# Shaping a minibinder for the single-stranded DNA-binding protein of Parabacteroides merdae

The surface under study is mostly β-strand, with a few adjoining loops, on the single-stranded DNA-binding protein of Parabacteroides merdae. The binder is a 63-residue, two-helix miniprotein. All structures and binding changes here are computed, and none is confirmed by measurement.

Target: MSTIKGFVQNERIEIRENNGRSVCNFDICVSEGAQYKDTEGNYKPRTGWRALFVKVEMWGQKDKVQPMVEKLKKGSLVAVTGDLGMKSHEYNGQTYTNVSMMAYKVEPLVKG

Starting binder: MPEDQNFDGFSLEQLAVMLGMVEQLREIIRRHSNLTPEERRSLERHLNRIRRRIRRAMQRKQQ

Modelled complex:
């Protein structure tokens, strides 16, 4: 199990019901910090800035999933703890591959 | 599917992409300032495990 931190990308996060369990799916952007502080104290874009999108899926009872989702919005900084993996999906006949997290804990963080 | 990280179901092309994404994520977390040393170490161990499983799956498909 591992923790990864990133910014929520979704404007809305829908909760789906399946056999008495709730599930939500959202994406986070994991980046290396897109700025540096120059010698004059000004923040500048970091050359070579990189980002990776991670697909998060969290299952649970509605009592746990819904309050967590209600705390999240686009731009929320979160810590996601769970099982890191890889996923593929198809869109318009094209196969796309992403890093994934099967989360059992999602915690909003104060950006700092 | 939480315990079902089976890479044998992917093509060699998909596995190669996944391997590249693992290395990209490793580079990002190496420079990521928001992780504690313990968090970074745990994530790197997890990435190493995924990399090994991907490489084993690629080897099996080349048989």
């Amino acid at each position: 199990m591992s923790t990864i931190k990133g910014f929520v990308q979704n404007e809305r996060i829908e909760i789906r019901e399946n056999n008495g369990r709730s599930v939500c799916n959202f994406d986070i952007c994991v980046s290396e910090g897109a700025q540096y502080k120059d010698t004059e104290g000004n923040y500048k874009p970091r050359t070579g800035w990189r980002a990776l999108f991670v697909k998060v899926e969290m299952w649970g009872q509605k009592d746990k999933v819904q309050p967590m989702v209600e705390k999240l919005k686009k731009g929320s900084l979160v810590a996601v703890t769970g099982d890191l993996g890889m996923k593929s999906h198809e869109y318009n006949g094209q196969t796309y591959t992403n890093v994934s997290m099967m989360a059992y804990k999602v915690e909003p963080l104060v950006k700092g | 599917m939480p315990e079902d990280q089976n890479f044998d179901g992917f093509s060699l092309e998909q596995l190669a992409v996944m391997l590249g994404m693992v290395e990209q994520l490793r580079e990002i977390i190496r420079r990521h300032s928001n992780l504690t040393p313990e968090e970074r170490r745990s994530l790197e161990r997890h990435l190493n495990r995924i990399r090994r499983r991907i490489r084993r799956a690629m080897q099996r498909k080349q048989q």

Each design mutates the baseline, the best binder so far.

## 1. P2M + V17Q + S33T

Binder Pro2 and Ser33 lie in loops and Val17 in helix 1. The starting binder cannot be placed reliably, so their contacts are unknown.

The mutant is predicted to engage the target more tightly and becomes the baseline. Gln17 grazes target Thr97, while Met2 and Thr33 find no lasting partner. These sparse contacts do not explain the gain.

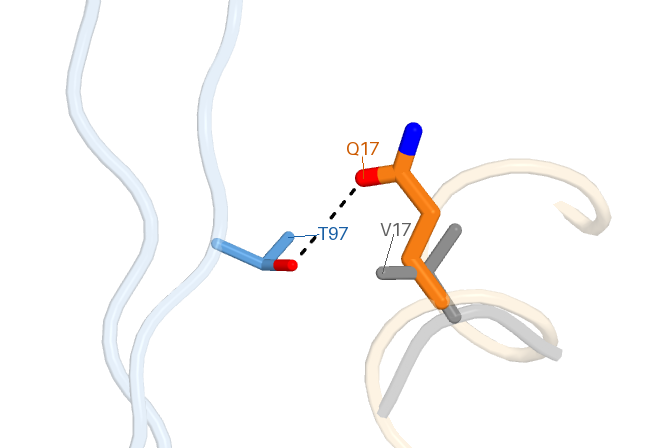
V17Q beside target Thr97, with the old side chain gray, the new one orange and target residues blue, as in all close-ups. Each close-up shows one of several predicted models, with close polar atoms joined by dashes; some don't hold up in repeat predictions, and the text doesn't count them.

## 2. F7Y + F10L

Binder loop residues Phe7 and Phe10 rest against target Met86 and Ser88, respectively.

Predicted binding is far worse than the baseline's, and no dependable pose remains. The added hydroxyl at 7 or the lost ring at 10 may unsettle the loop.

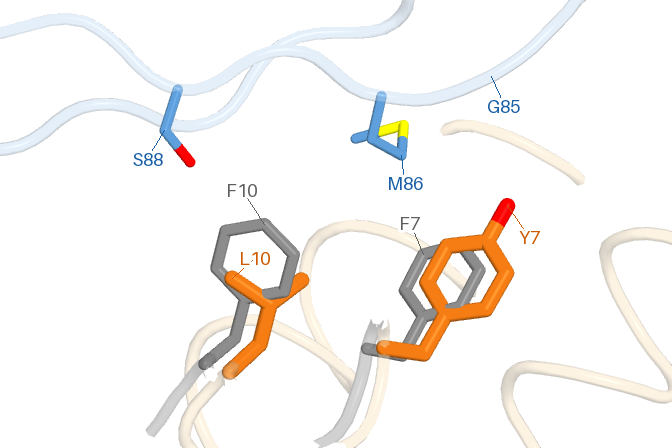
F7Y and F10L near target Gly85, Met86 and Ser88.

## 3. L25F + H32S + H46F

Binder Leu25, in helix 1, nestles among target Ile4, Leu52, Leu84 and Val99. Loop residue His32 skims target Lys5, Val30 and Ser31. In helix 2, His46 contacts target Asp83 and Leu84 and hydrogen-bonds to Ser2 and the Leu84 backbone.

The combination appears highly detrimental to predicted binding, leaving the placement uncertain. Phenylalanine cannot make His46's hydrogen bonds, a plausible cause, though the three mutations are not separated.

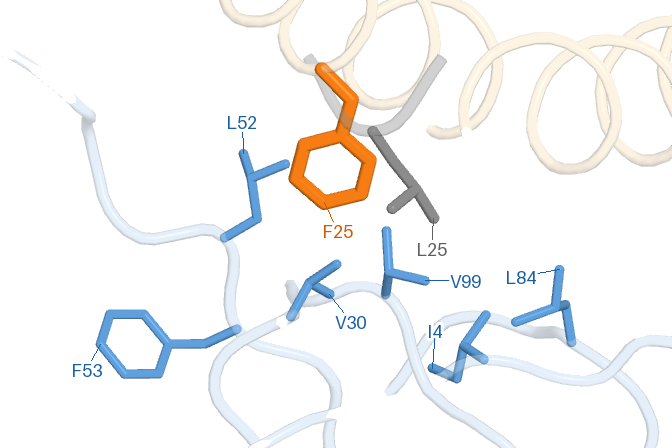
L25F among target Ile4, Val30, Leu52, Leu84 and Val99.

## 4. Q14F + Q24A + L35V

In binder helix 1, Gln14 hydrogen-bonds to target Ser88 and touches Thr95, while Gln24 brushes target Ala51 and Leu52. Loop residue Leu35 leans on target Lys5.

This binder is expected to engage far less tightly than the baseline and has no trustworthy pose. Phe14 cannot keep the hydrogen bond, and the shorter Val35 may fall short of the lysine.

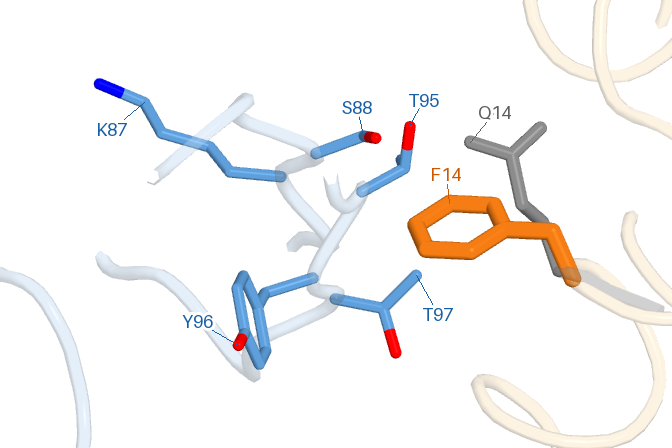
Q14F, overlaid on the baseline pose, near target Ser88, Thr95 and Thr97.

## 5. F10S + E39D

Binder Phe10 covers target Ser88. Glu39, in helix 2, lies against target Thr3 and forms a salt bridge with Lys5.

Computed binding is much worse, with the pose unresolved. Serine removes the ring, and aspartate keeps the charge but shortens its reach; either could matter.

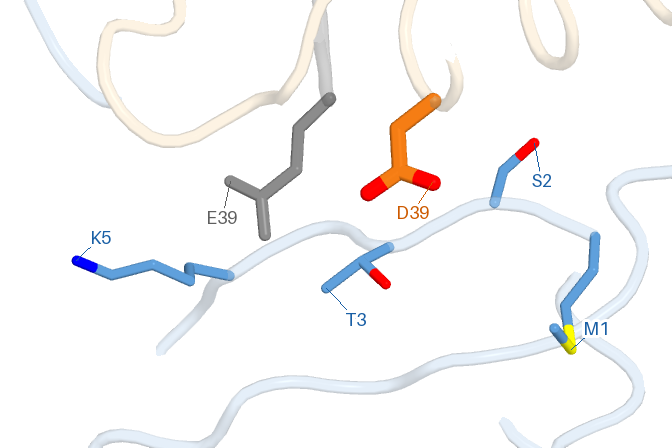
E39D near target Ser2, Thr3 and Lys5.

## 6. L25D + E27R + H46Q

Binder Leu25 occupies the hydrophobic patch around target Leu52, Glu27 in helix 1 grazes target Arg50, and His46 bridges target Ser2 and Leu84.

These mutations appear strongly detrimental in the prediction, which yields no reliable complex. Burying aspartate among nonpolar side chains is probably costly, Arg27 may repel target Arg50, and glutamine may not replace the histidine ring.

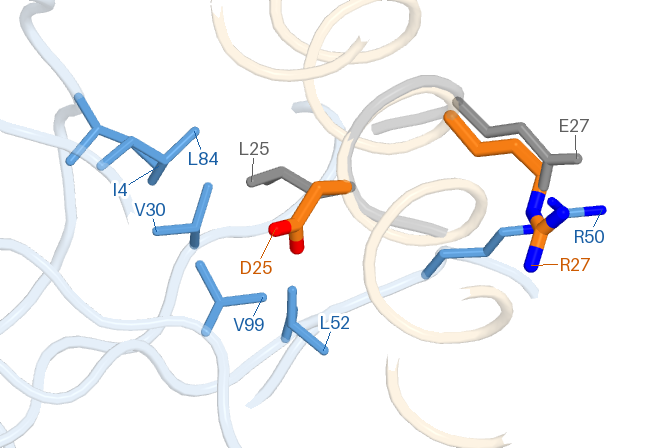
L25D and E27R, overlaid on the baseline pose, near target Ile4, Arg50, Leu52 and Leu84.

## 7. Q14H + R31V

Binder Gln14 hydrogen-bonds to target Ser88, and Arg31, in helix 1, forms a salt bridge with target Glu32.

The mutant is predicted to bind less tightly than the baseline, and its position is uncertain. Valine cannot form the salt bridge, and histidine may not match glutamine's bonding geometry.

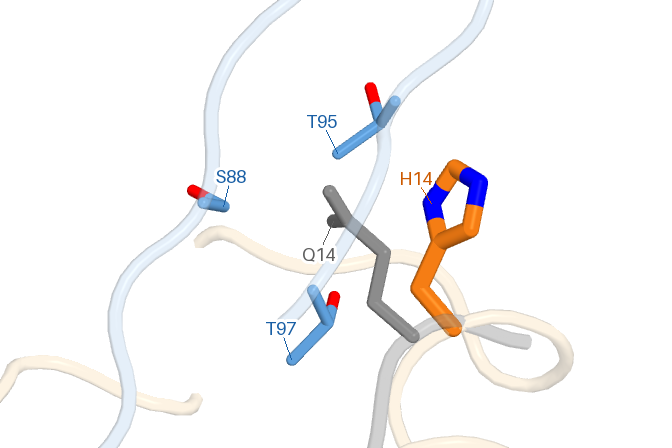
Q14H near target Ser88, Thr95 and Thr97.

## 8. F7N + M21A

Binder Phe7 touches target Met86. Met21, in helix 1, stretches across target Met86, Thr97, Asn98 and Val99.

Modelled binding is worse, with no settled pose. Both mutations remove nonpolar bulk, probably leaving target Met86 less well covered.

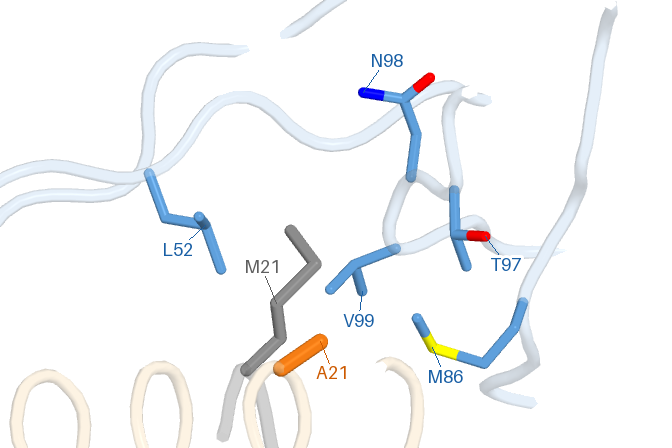
M21A near target Met86, Thr97, Asn98 and Val99.

## 9. I28L

Binder Ile28, in helix 1, contacts target Val30, Ser31, Glu32, Arg50, Ala51 and Leu52.

I28L appears detrimental to predicted binding. Leucine retains target Glu32, Arg50 and Leu52 but loses the rest, although binder Leu43 gains target Ile4. The two side chains are isomers, so isoleucine's branch near the backbone probably fits this spot better.

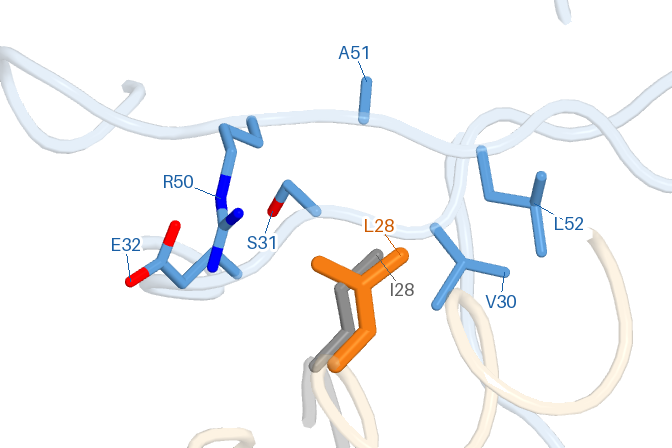
I28L among target Val30, Ser31, Glu32, Arg50, Ala51 and Leu52.

## 10. Q5R + Q17L + V22D

Binder loop residue Gln5 lies against target Met86 and hydrogen-bonds to its backbone. In helix 1, Gln17 lightly touches target Thr97, and Val22 target Met86.

This binder is expected to engage far less tightly and cannot be placed with confidence. Arginine may disrupt the backbone bond, and Asp22 puts a charge near a nonpolar methionine.

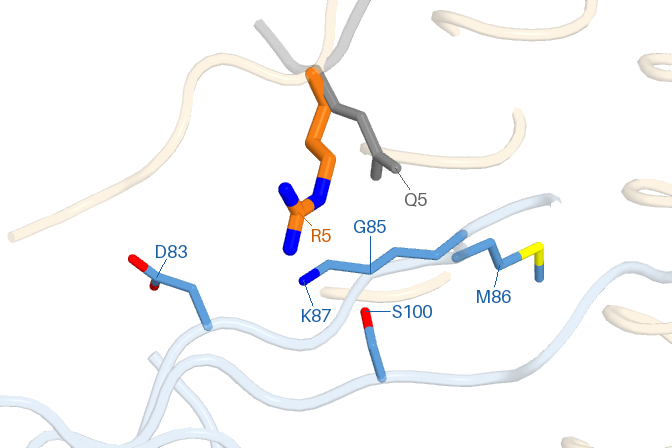
Q5R near target Gly85, Met86 and Lys87.

## 11. H32S

Binder His32 makes only glancing contact with target Lys5, Val30 and Ser31.

Predicted binding is far better, and this design becomes the baseline. Ser32 merely brushes target Glu32. Elsewhere, binder Val22 gains target Met86 and His46 gains target Met1, but binder Arg31 nears the like-charged target Arg50. Binder Met21 loses target Met86, Leu25 loses target Leu84, and His46 loses its backbone bond.

These mixed shifts do not explain so large a gain; perhaps a small residue lets the loop settle. H32S alone is evidently not what harmed design 3.

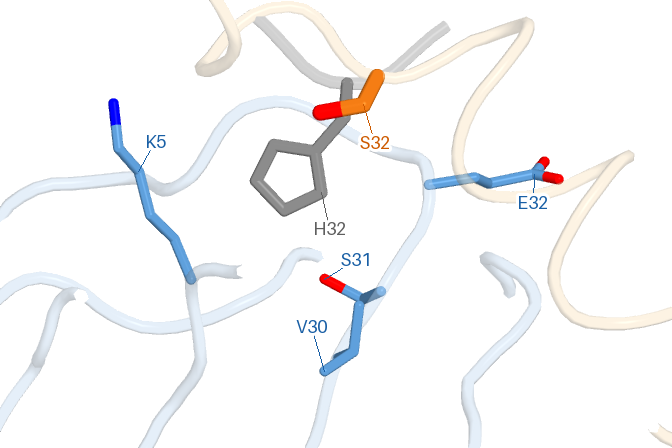
H32S near target Lys5, Val30, Ser31 and Glu32.

## 12. F10Y + Q14E + M18Y

Binder Phe10 and Gln14 both meet target Ser88, while Met18, in helix 1, lies over target Met86 and Thr97.

The trio appears highly detrimental to computed binding. Glu14 and Tyr18 keep their predecessors' contacts, but Tyr10 only skims target Met86 and Ser88. Binder Met21 gains target Val99, yet Leu25 loses target Ile4 and Val99, and the Arg31 salt bridge breaks. The added bulk or charge may shift helix 1.

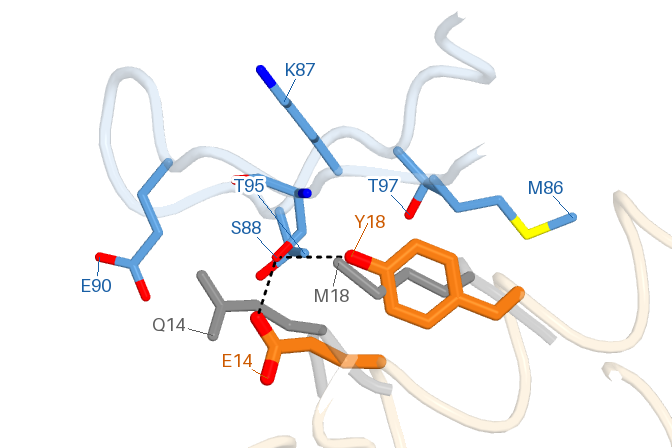
Q14E and M18Y near target Met86, Ser88, Thr95 and Thr97.

## 13. Q17L + S32K

In this baseline, binder Gln17 contacts target Thr95 and hydrogen-bonds to Thr97. Ser32 grazes target Glu32.

The mutant is predicted to engage far less tightly. Leu17 has no stable contact. Lys32 touches target Val30 and Glu32 and hydrogen-bonds to the Lys5 and Val30 backbones, and binder Met21 gains target Met86 and Val99. However, binder Gln14 loses its hydrogen bond, Leu25 loses target Ile4, and Ile28 loses target Glu32. The new contacts apparently fail to offset a lost polar anchor or renewed bulk at 32.

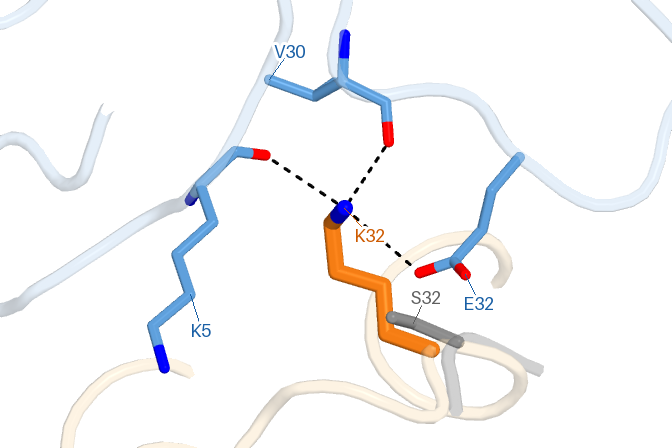
S32K near target Lys5, Val30 and Glu32.

## 14. L25F + N34L

Binder Leu25 now contacts target Ile4, Leu52 and Val99. Loop residue Asn34 rests on target Lys5 and hydrogen-bonds to it through the binder backbone.

Modelled binding is better, making this the baseline. Phe25 gives up target Ile4 but spans Val30, Leu52, Val54, Leu84 and Val99. Leu34 preserves both interactions with the lysine. Binder Met21 gains target Met86 and Val99, while His46 loses target Met1.

The ring plausibly fills the patch better, though N34L may contribute. Since L25F and H32S coexist here, H46F becomes the main suspect in design 3.

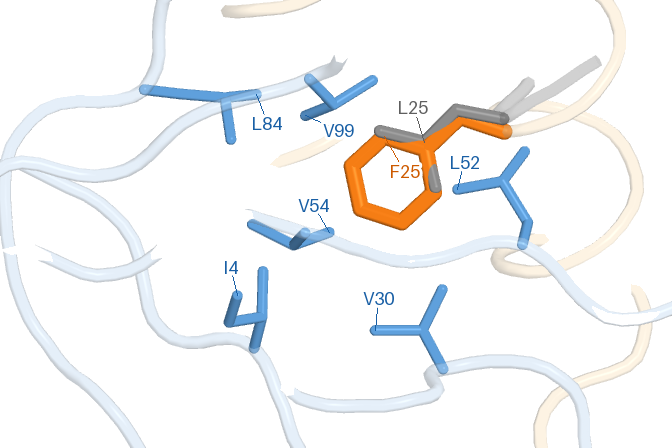
L25F among target Ile4, Val30, Leu52, Val54, Leu84 and Val99.

## 15. Q17Y + F25V + L43T

Binder Gln17 touches target Thr97, Phe25 fills the hydrophobic patch, and Leu43, in helix 2, lies along target Ser2, Thr3 and Ile4.

These mutations appear severely detrimental to predicted binding, and no credible pose emerges. Val25 and Thr43 probably leave gaps under both helices, while Tyr17 may crowd its site.

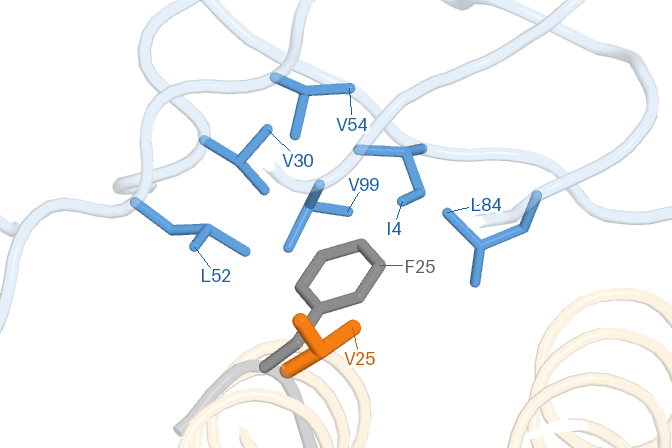
F25V among target Val30, Leu52, Val54, Leu84 and Val99.

## 16. F7Y + E39V + S42T

Binder Phe7 contacts target Met86, Glu39 pairs with target Lys5, and Ser42, in helix 2, hydrogen-bonds to target Ser2.

This binder is expected to engage much less tightly, with its placement in doubt. Valine removes the salt bridge, and both new helix residues are β-branched, which helices tend to disfavor. F7Y, shared with design 2, may also contribute.

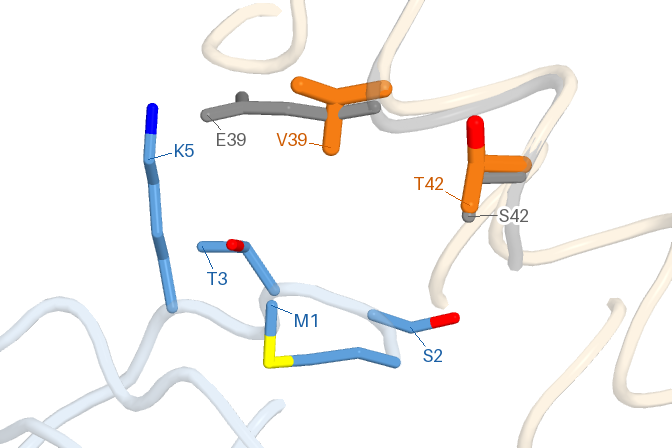
E39V and S42T, overlaid on the baseline pose, near target Ser2, Thr3 and Lys5.

## 17. Q24R + K61A

Binder Gln24 brushes target Leu52. Lys61, in helix 2, has no lasting target contact.

Predicted binding is on par with the baseline's, so the mutations are not kept. Arg24 grazes target Ala51 and Leu52, and Ala61 remains unengaged. Binder Gln17 regains its hydrogen bond to target Thr97, while Leu43 loses target Thr3. Both mutated positions seem peripheral.

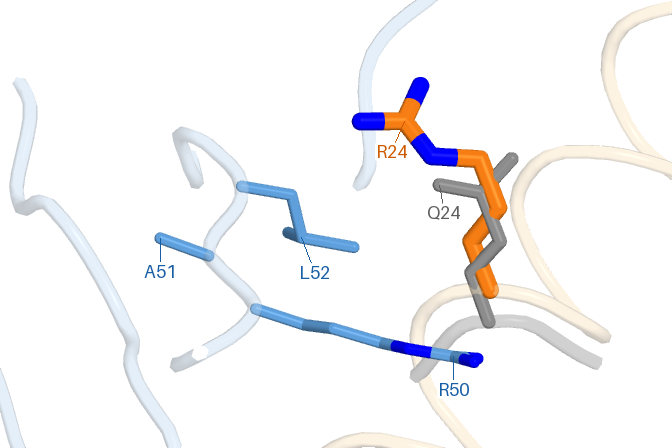
Q24R near target Arg50, Ala51 and Leu52.

## The resulting binder

Design 14 is the best overall, carrying P2M + V17Q + L25F + H32S + S33T + N34L. It has a confidently modelled interface and is predicted to bind far better than the start.

Final binder: MMEDQNFDGFSLEQLAQMLGMVEQFREIIRRSTLLTPEERRSLERHLNRIRRRIRRAMQRKQQ

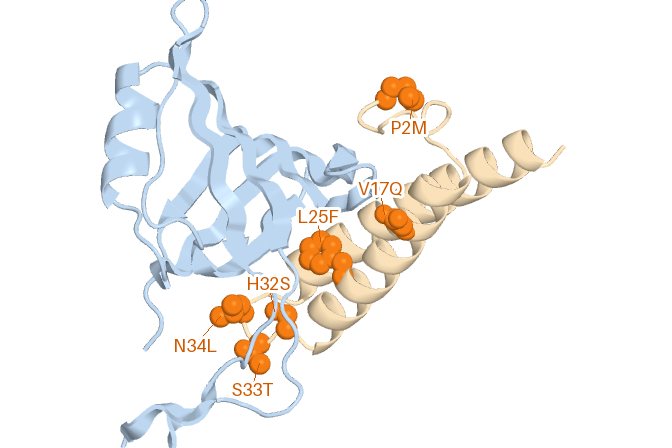
The final complex, with the target pale blue, the binder pale orange and side chains that differ from the start as orange spheres.

## What this target wants

The predictions favor a nonpolar center: a large hydrophobic side chain at binder position 25 against target Val30, Leu52, Val54, Leu84 and Val99, with isoleucine at 28. Binder Phe7, Met18, Met21 and Val22 cover target Met86, and Phe10 covers target Ser88. On helix 2, Leu43 meets target Ile4, while Leu47 and Ile50 meet target Leu84.

Around this center, they favor polar partners: binder Gln5 for the target Met86 backbone, Gln14 for target Ser88, Gln17 near target Thr97, Ser42 and His46 for target Ser2, and Glu39 for target Lys5, which binder Leu34 and Leu35 also contact. Binder position 32 does best with a small serine.

They disfavor shrinking or charging the center, replacing the polar anchors, altering the loop phenylalanines and putting bulk at 32. Only I28L and H32S are tested alone, so the other preferences are inferred from combined mutations and modelled contacts.